Biochemist: The target is small ribosomal subunit protein uS19c: MARSSKRGPFVANHLIREIRNLNIQKKRKLITTWSRASAIVPIMIGHTIAVHNGREHLPIYVTDRMVGHKLGEFVPTRNFRGHAKSDKGSRR

The starting nanobody, numbered sequentially, is: QLQLVESGGGLVQAGGSMRLSCAASGSISGYIMGWHRQAPGKQRELVAAIVGDEGLYDDSVKGRFTISRDNTKNTVYLQMNSLKVEDTAVYYCARQESGIGVKFYWGQGTQVTVSS

A model of the two together, with the target as the first chain:
């Protein structure tokens, strides 16, 4: 088990640094990452992040409702069979 | 089921321009639309995405390519300028749902070949 005293969500350093730089510059660009385990945090809202699914990078647009989820939840893995399916028949 | 059909590919000399079109059989409004490409022997890569009306680009094509959409025609475009031999690839149009989604709709691809 990894030993860590941190209680906050994990966000890959390169990702947080790039988003902070873009926010300071008031710029938007397609942000590419391999870090499926990174949590979505508020500074990411309004950015489009291309997340790798095992074969290619797929874009996701970050909204406030996504905060607290991990990037990988929004791009299925390459085999299309895991627990990624969340198609609810009762979509109200 | 949604069908995406790319067109506009072909042979072009380096420095030239080309416009790709992607016609959808259903609505594209409210979805992320993208152009991806796959060069021989390489994995498929995202080239550009359009979210609402904002185009976002891979660094390799920024300033040269422009993605746009016409929601009334359910069509997405990729204007490619200052083409390089490195841009040679099969270009695919994709529609992706935002949020928690596993549905990706892909076109059949259109070949772009840039000769020196």
């Amino acid at each position: 088990m990894a030993r860590s005293s941190k209680r906050g969500p994990f966000v890959a350093n390169h990702l947080i640094r790039e988003i902070r730089n873009l926010n300071i510059q008031k710029k938007r660009k397609l942000i590419t990452t391999w870090s499926r385990a990174s949590a979505i945090v508020p500074i990411m809202i309004g950015h489009t992040i291309a997340v790798h699914n095992g074969r290619e990078h797929l874009p996701i647009y970050v909204t406030d409702r996504m905060v607290g989820h991990k990037l990988g939840e929004f791009v299925p893995t390459r085999n299309f069979r895991g627990h990624a399916k969340s198609d609810k028949g009762s979509r109200r | 089921q949604l069908q995406l059909v790319e067109s506009g590919g072909g042979l072009v000399q380096a420095g030239g321009s080309m416009r790709l079109s992607c016609a959808a059989s259903g609505s594209i409004s409210g979805y992320i639309m993208g152009w991806h490409r796959q060069a021989p022997g390489k994995q498929r890569e995202l080239v550009a995405a359009i979210v609402g009306d904002e185009g976002l680009y891979d660094d390799s094509v920024k300033g040269r390519f422009t993605i746009s959409r016409d929601n009334t025609k359910n069509t997405v475009y990729l204007q490619m300028n200052s083409l390089k031999v490195e841009d040679t690839a099969v270009y695919y149009c994709a529609r992706q749902e935002s949020g928690i989604g596993v549905k990706f709709y892909w076109g059949q691809g259109t070949q772009v070949t840039v000769s020196s």

All structures and binding outcomes here are computed predictions, not assay measurements.

What happens when the binder takes leucine 56 to isoleucine and tyrosine 57 to phenylalanine?

Structural biologist: In CDR2, Leu56 rests against the target's Arg28, Lys29, Leu30 and Thr48, while Tyr57 grazes Leu30. The mutant is predicted to bind worse. It has no reliable modelled placement, so the contacts offer no explanation, and neither replacement can be singled out.

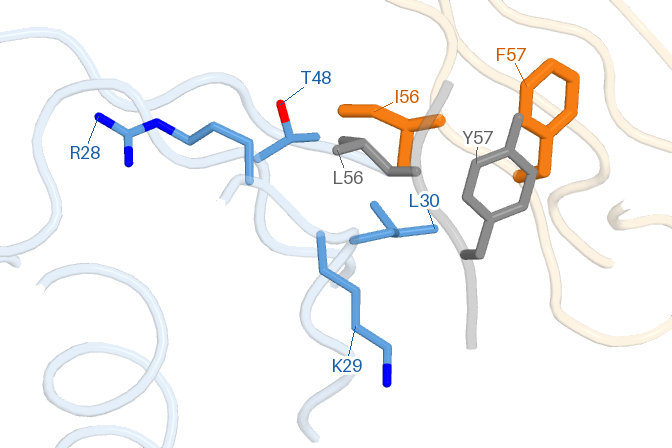
Leucine 56 to isoleucine and tyrosine 57 to phenylalanine (old side chains gray, new orange), with target Arg28, Lys29, Leu30 and Thr48 in blue. The close-ups each come from a single predicted structure, whose polar contacts are dashed; the description keeps to bonds found in a majority of the models.

Biochemist: And lysine 103 to valine?

Structural biologist: This CDR3 lysine only brushes the target's Asp87. Replacing it is predicted to be damaging. A charge attraction may be lost, but the mutant's placement is too uncertain to tell.

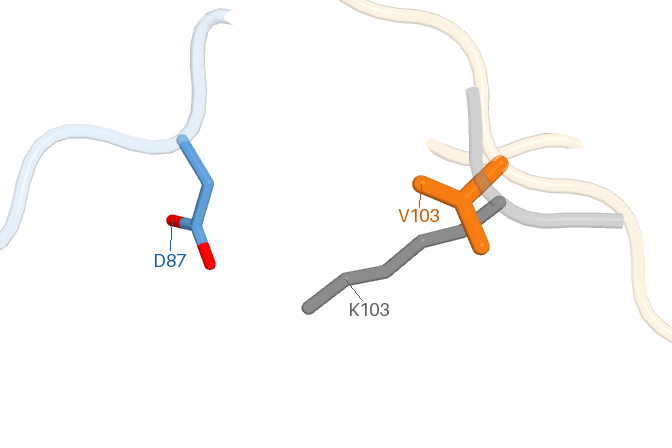
Lysine 103 to valine, overlaid on the incumbent's pose, near target Asp87.

Biochemist: What about glycine 55 to alanine?

Structural biologist: Gly55, in CDR2, makes no lasting contact with the target. Alanine is predicted to be tolerated. Its methyl group finds no partner either, and the starting design remains the incumbent.

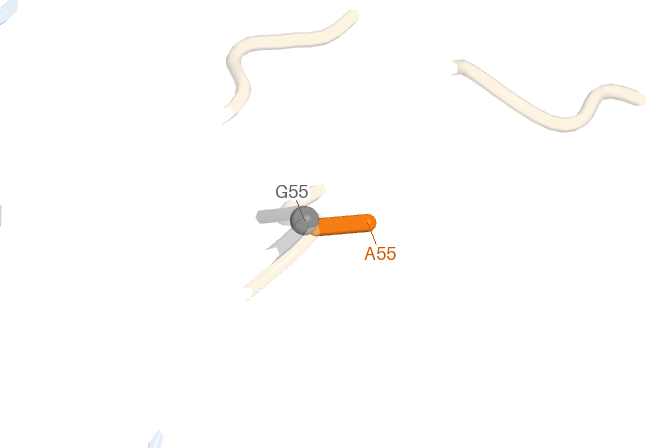
Glycine 55 to alanine, with no target residue close enough to show.

Biochemist: How does glutamine 96 to histidine fare?

Structural biologist: Gln96, in CDR3, lightly touches the target's Pro59. This mutant is predicted to bind better and becomes the incumbent. His96 packs against Pro59, the binder shifts, and its Val51 meets the target's Thr48. The flat imidazole probably suits the proline ring better than a flexible amide does.

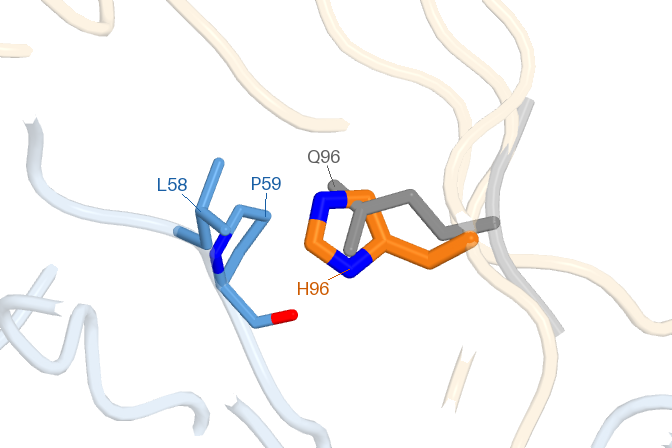
Glutamine 96 to histidine, beside target Leu58 and Pro59.

Biochemist: And valine 102 to glycine?

Structural biologist: Val102, in CDR3, lies against the target's Phe74. The replacement is predicted to be advantageous and is kept. Glycine has no persistent contact, but the binder shifts again, so removing the side chain may let the loop settle more comfortably.

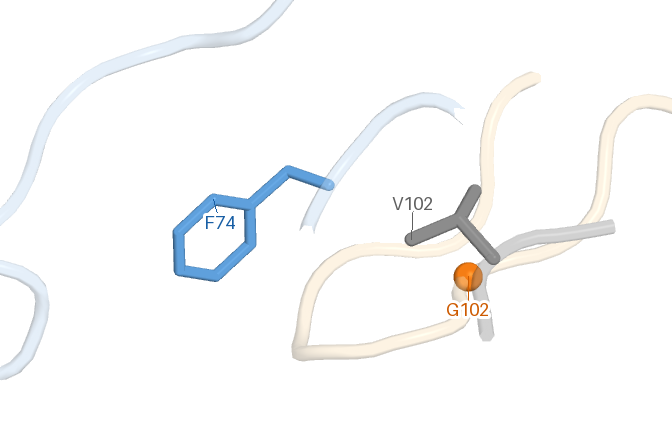
Valine 102 to glycine, near target Phe74.

Biochemist: What does isoleucine 100 to tyrosine do?

Structural biologist: Ile100, in CDR3, sits against the target's His69 and Phe74. Tyrosine is predicted to weaken binding. It leaves both for the target's Arg91, suggesting that the larger ring fits poorly where the aliphatic chain sits.

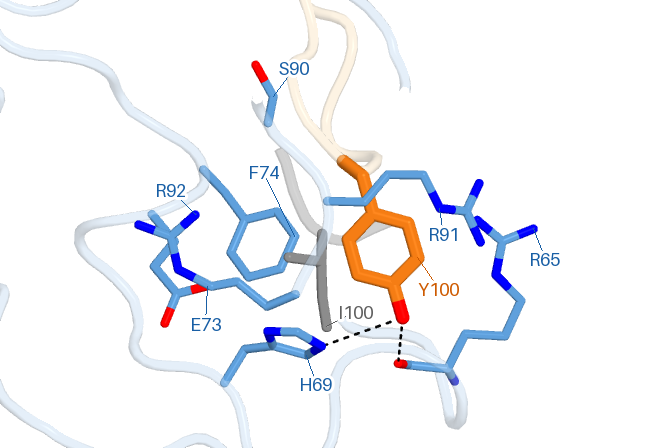
Isoleucine 100 to tyrosine, with target residues including His69, Phe74 and Arg91.

Biochemist: And serine 98 to asparagine?

Structural biologist: Ser98, also in CDR3, has no stable partner on the target. Asparagine is predicted to strengthen binding and joins the incumbent. It packs against the target's Tyr61 and hydrogen-bonds to that residue's backbone, although the binder's Val51 loses target Thr48. The amide probably reaches a backbone group that serine is too short for.

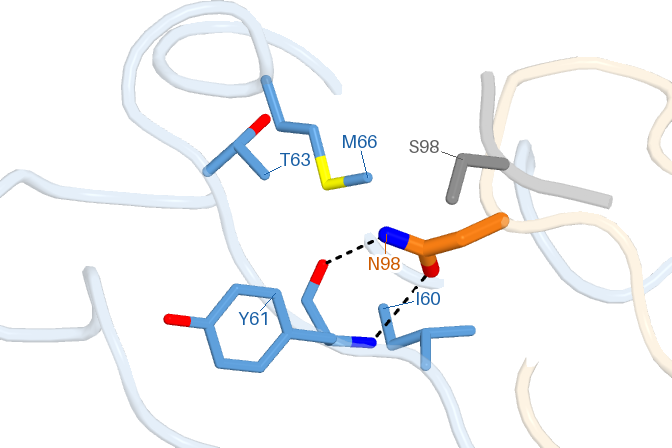
Serine 98 to asparagine, among target Ile60, Tyr61, Thr63 and Met66.

Biochemist: Next door, what about glycine 99 to tyrosine?

Structural biologist: Gly99 skims the target's Met66 and Phe74. Predicted binding is about the same, so glycine stays. The ring only grazes Phe74, apparently adding little useful packing.

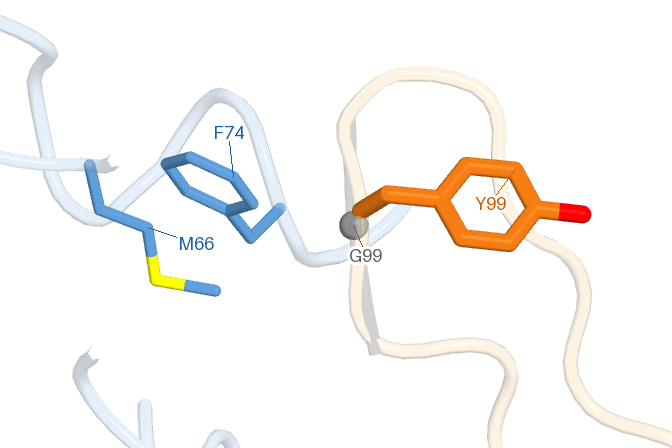
Glycine 99 to tyrosine, near target Met66 and Phe74.

Biochemist: And aspartate 58 to leucine?

Structural biologist: Asp58, in CDR2, has a glancing contact with the target's Leu30. Leucine is predicted to be neutral and is not kept. The contact stays marginal, so extra hydrophobicity seems to buy nothing here.

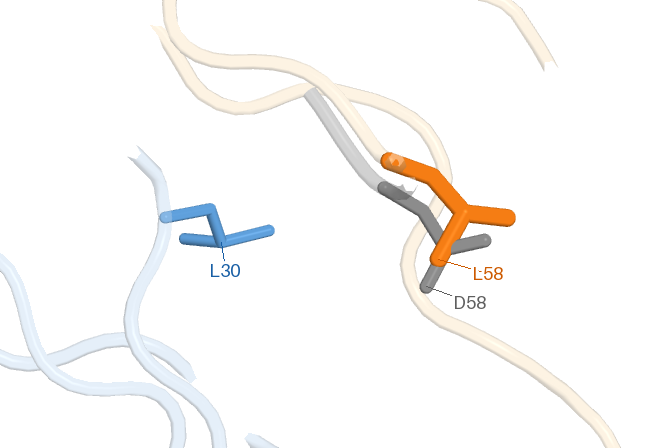
Aspartate 58 to leucine, near target Leu30.

Biochemist: What comes of alanine 49 to tryptophan?

Structural biologist: Ala49, in CDR2, nestles against the target's Pro59. The mutant is predicted to bind far worse. Tryptophan still meets Pro59, and binder His96 gains target Ile60. However, binder Ile32 loses both Pro59 and Ile60, and binder Leu56 loses target Lys29. The bulky indole probably wedges the surfaces apart.

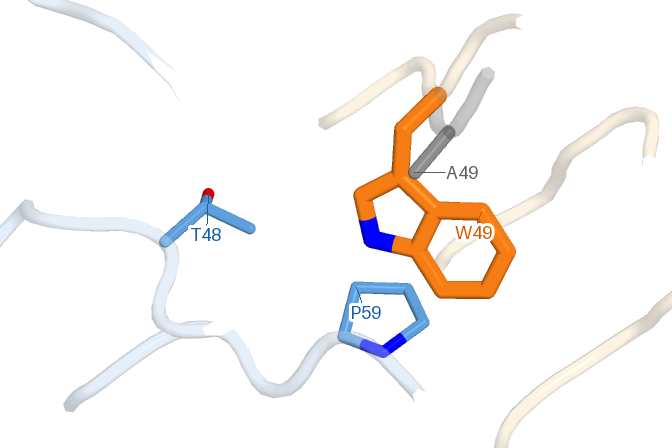
Alanine 49 to tryptophan, beside target Thr48 and Pro59.

Biochemist: And glycine 102 to leucine?

Structural biologist: In the incumbent, Gly102 just brushes the target's Pro76. Leucine is predicted to be damaging. It makes only the same faint contact. Since glycine also outranks valine, this loop position seems to favor smallness or backbone freedom.

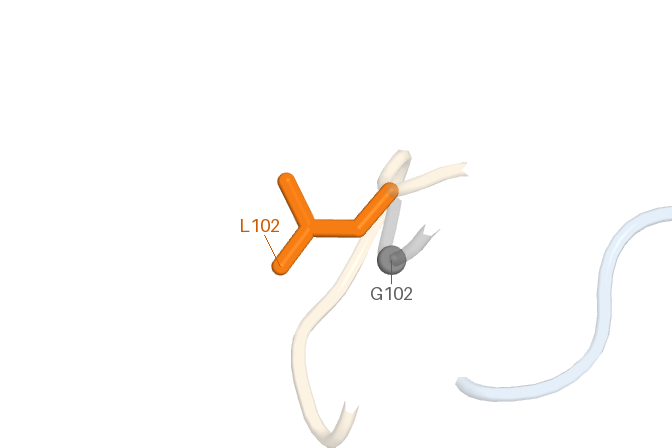
Glycine 102 to leucine, with no target residue close enough to show.

Biochemist: How about asparagine 98 to tyrosine?

Structural biologist: Asn98 holds the target's Tyr61 through packing and a backbone hydrogen bond. The replacement is predicted to weaken binding greatly. Tyrosine keeps the packing but loses the bond, a likely cost that its bulk may compound.

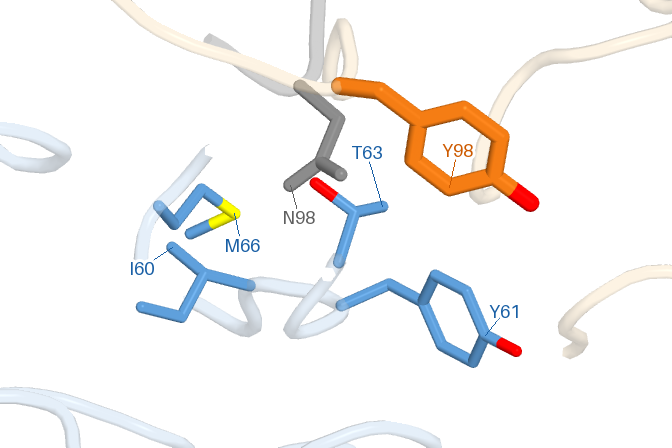
Asparagine 98 to tyrosine, among target Ile60, Tyr61, Thr63 and Met66.

Biochemist: What about leucine 56 to valine together with phenylalanine 104 to serine?

Structural biologist: Leu56 contacts the target's Arg28, Lys29, Leu30 and Thr48, and Phe104, in CDR3, leans on target Leu58. The pair is predicted to be advantageous, and both are carried forward. Valine keeps all four partners, while serine hardly reaches Leu58.

Two hydrogen bonds form between the backbones, joining binder Tyr57 to target Leu30 and binder Gly101 to target Glu73. Meanwhile, the binder's Ala49 and Ile100 lose target Pro59 and His69 respectively, and its Glu54 loses a salt bridge to target Arg28. Smaller side chains may let the backbones approach, but the credit cannot be divided between the replacements.

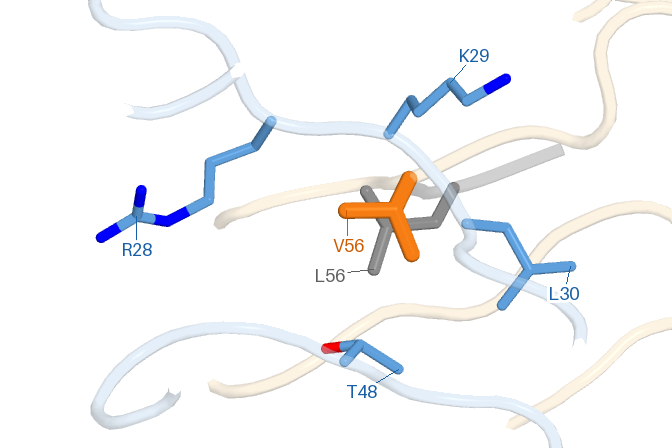
Leucine 56 to valine, with target Arg28, Lys29, Leu30 and Thr48.

Biochemist: And asparagine 98 to leucine?

Structural biologist: Asn98 still bonds to the backbone of the target's Tyr61. With leucine, the design is predicted to bind worse. Leucine is similar in size, but its side chain cannot hydrogen-bond and scarcely touches Tyr61, which suggests that the polar amide matters.

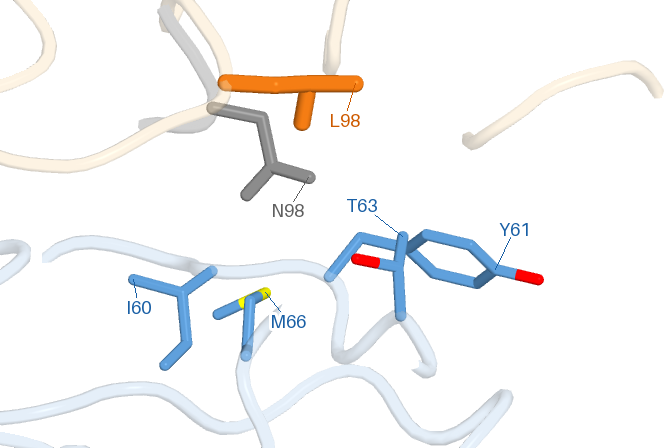
Asparagine 98 to leucine, among target Ile60, Tyr61, Thr63 and Met66.

Biochemist: What does glycine 99 to leucine do?

Structural biologist: Gly99 now grazes only the target's Phe74. Leucine is predicted to be tolerated, without displacing the incumbent. It brushes target Glu73 and Phe74 and, like tyrosine, probably sits at the rim of the interface.

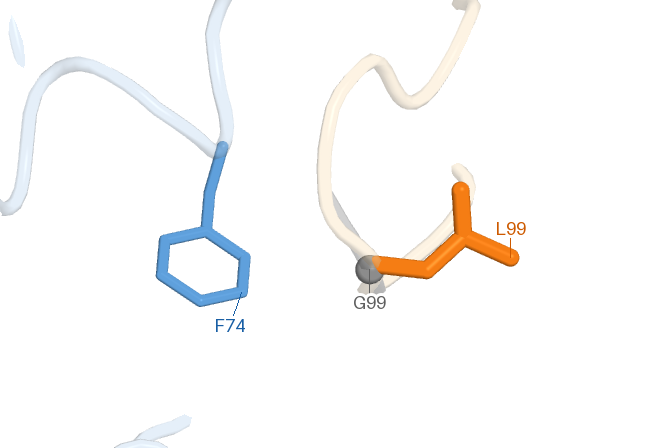
Glycine 99 to leucine, near target Phe74.

Biochemist: And glutamate 54 to aspartate with histidine 96 to methionine?

Structural biologist: Glu54, in CDR2, lies along the target's Arg28, and His96 against its Pro59. Together the replacements are predicted to weaken binding. Methionine retains Pro59, but the shorter aspartate loses contact. Binder Val56 also leaves Arg28, and binder Tyr57 loses its bond to target Leu30. That loosening may outweigh gains elsewhere, including a hydrogen bond from binder His36 to the backbone of target His57, though neither replacement is tested alone.

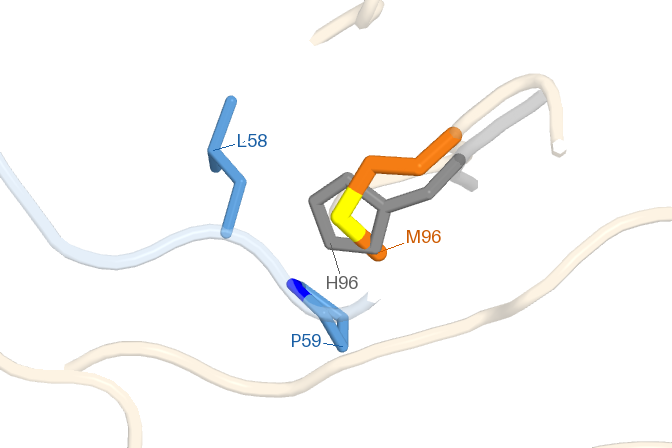
Histidine 96 to methionine, beside target Leu58 and Pro59.

Biochemist: How does isoleucine 100 to leucine fare?

Structural biologist: Ile100 now rests on the target's Phe74. Predicted binding is essentially unchanged, so isoleucine stays. Leucine also reaches target His69 and Glu73, to no evident benefit; either aliphatic shape seems adequate.

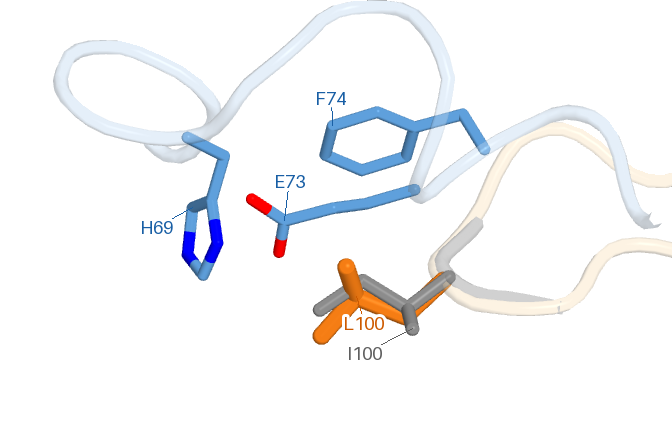
Isoleucine 100 to leucine, with target His69, Glu73 and Phe74.

Biochemist: And asparagine 98 to glycine?

Structural biologist: Asn98 has its packing and hydrogen bond at the target's Tyr61. Glycine is predicted to be damaging. Both interactions vanish, which probably explains the decline.

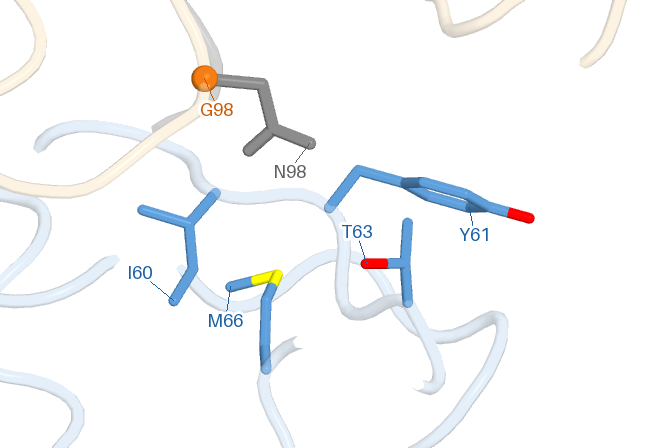
Asparagine 98 to glycine, among target Ile60, Tyr61, Thr63 and Met66.

Biochemist: Which design ranks best overall, and what does this target want?

Structural biologist: The best combines leucine 56 to valine, glutamine 96 to histidine, serine 98 to asparagine, valine 102 to glycine and phenylalanine 104 to serine. It is predicted to bind far better than the start, with a confidently modelled interface.

Its sequence is: QLQLVESGGGLVQAGGSMRLSCAASGSISGYIMGWHRQAPGKQRELVAAIVGDEGVYDDSVKGRFTISRDNTKNTVYLQMNSLKVEDTAVYYCARHENGIGGKSYWGQGTQVTVSS

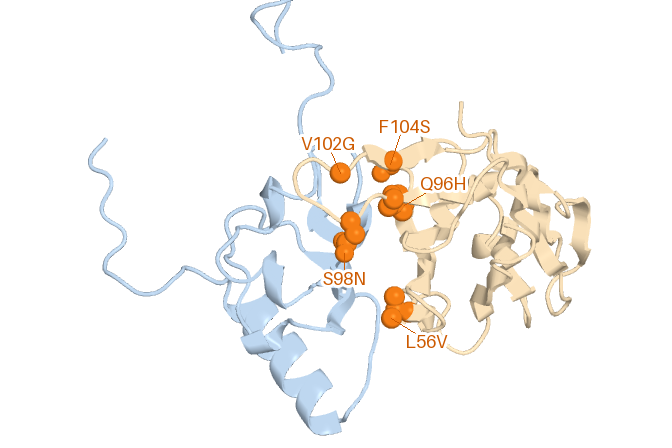
The final complex, with the target pale blue, the binder pale orange and the changed side chains as orange spheres.

The predictions favor covering the target's strand around Pro59 and Tyr61, with histidine at binder position 96 against the proline and asparagine at 98 bonding to the backbone. The binder's Ile32, Leu46, Val51 and Trp106 add nonpolar packing there, while its Arg44 and Asp59 form salt bridges with target Glu56 and Lys29, although no mutant tests these six.

They also favor isoleucine or leucine at 100 against target Phe74, glycine at 102, and valine at 56 paired with serine at 104, a combination that comes with backbone bonds to target Leu30 and Glu73. Binder positions 55, 58 and 99 are indifferent to the replacements tried.

The predictions disfavor tryptophan at 49, tyrosine at 100, branched side chains at 102, valine at 103 and any loss of the amide at 98. Also best avoided are two binder pairings, Ile56 with Phe57 and Asp54 with Met96.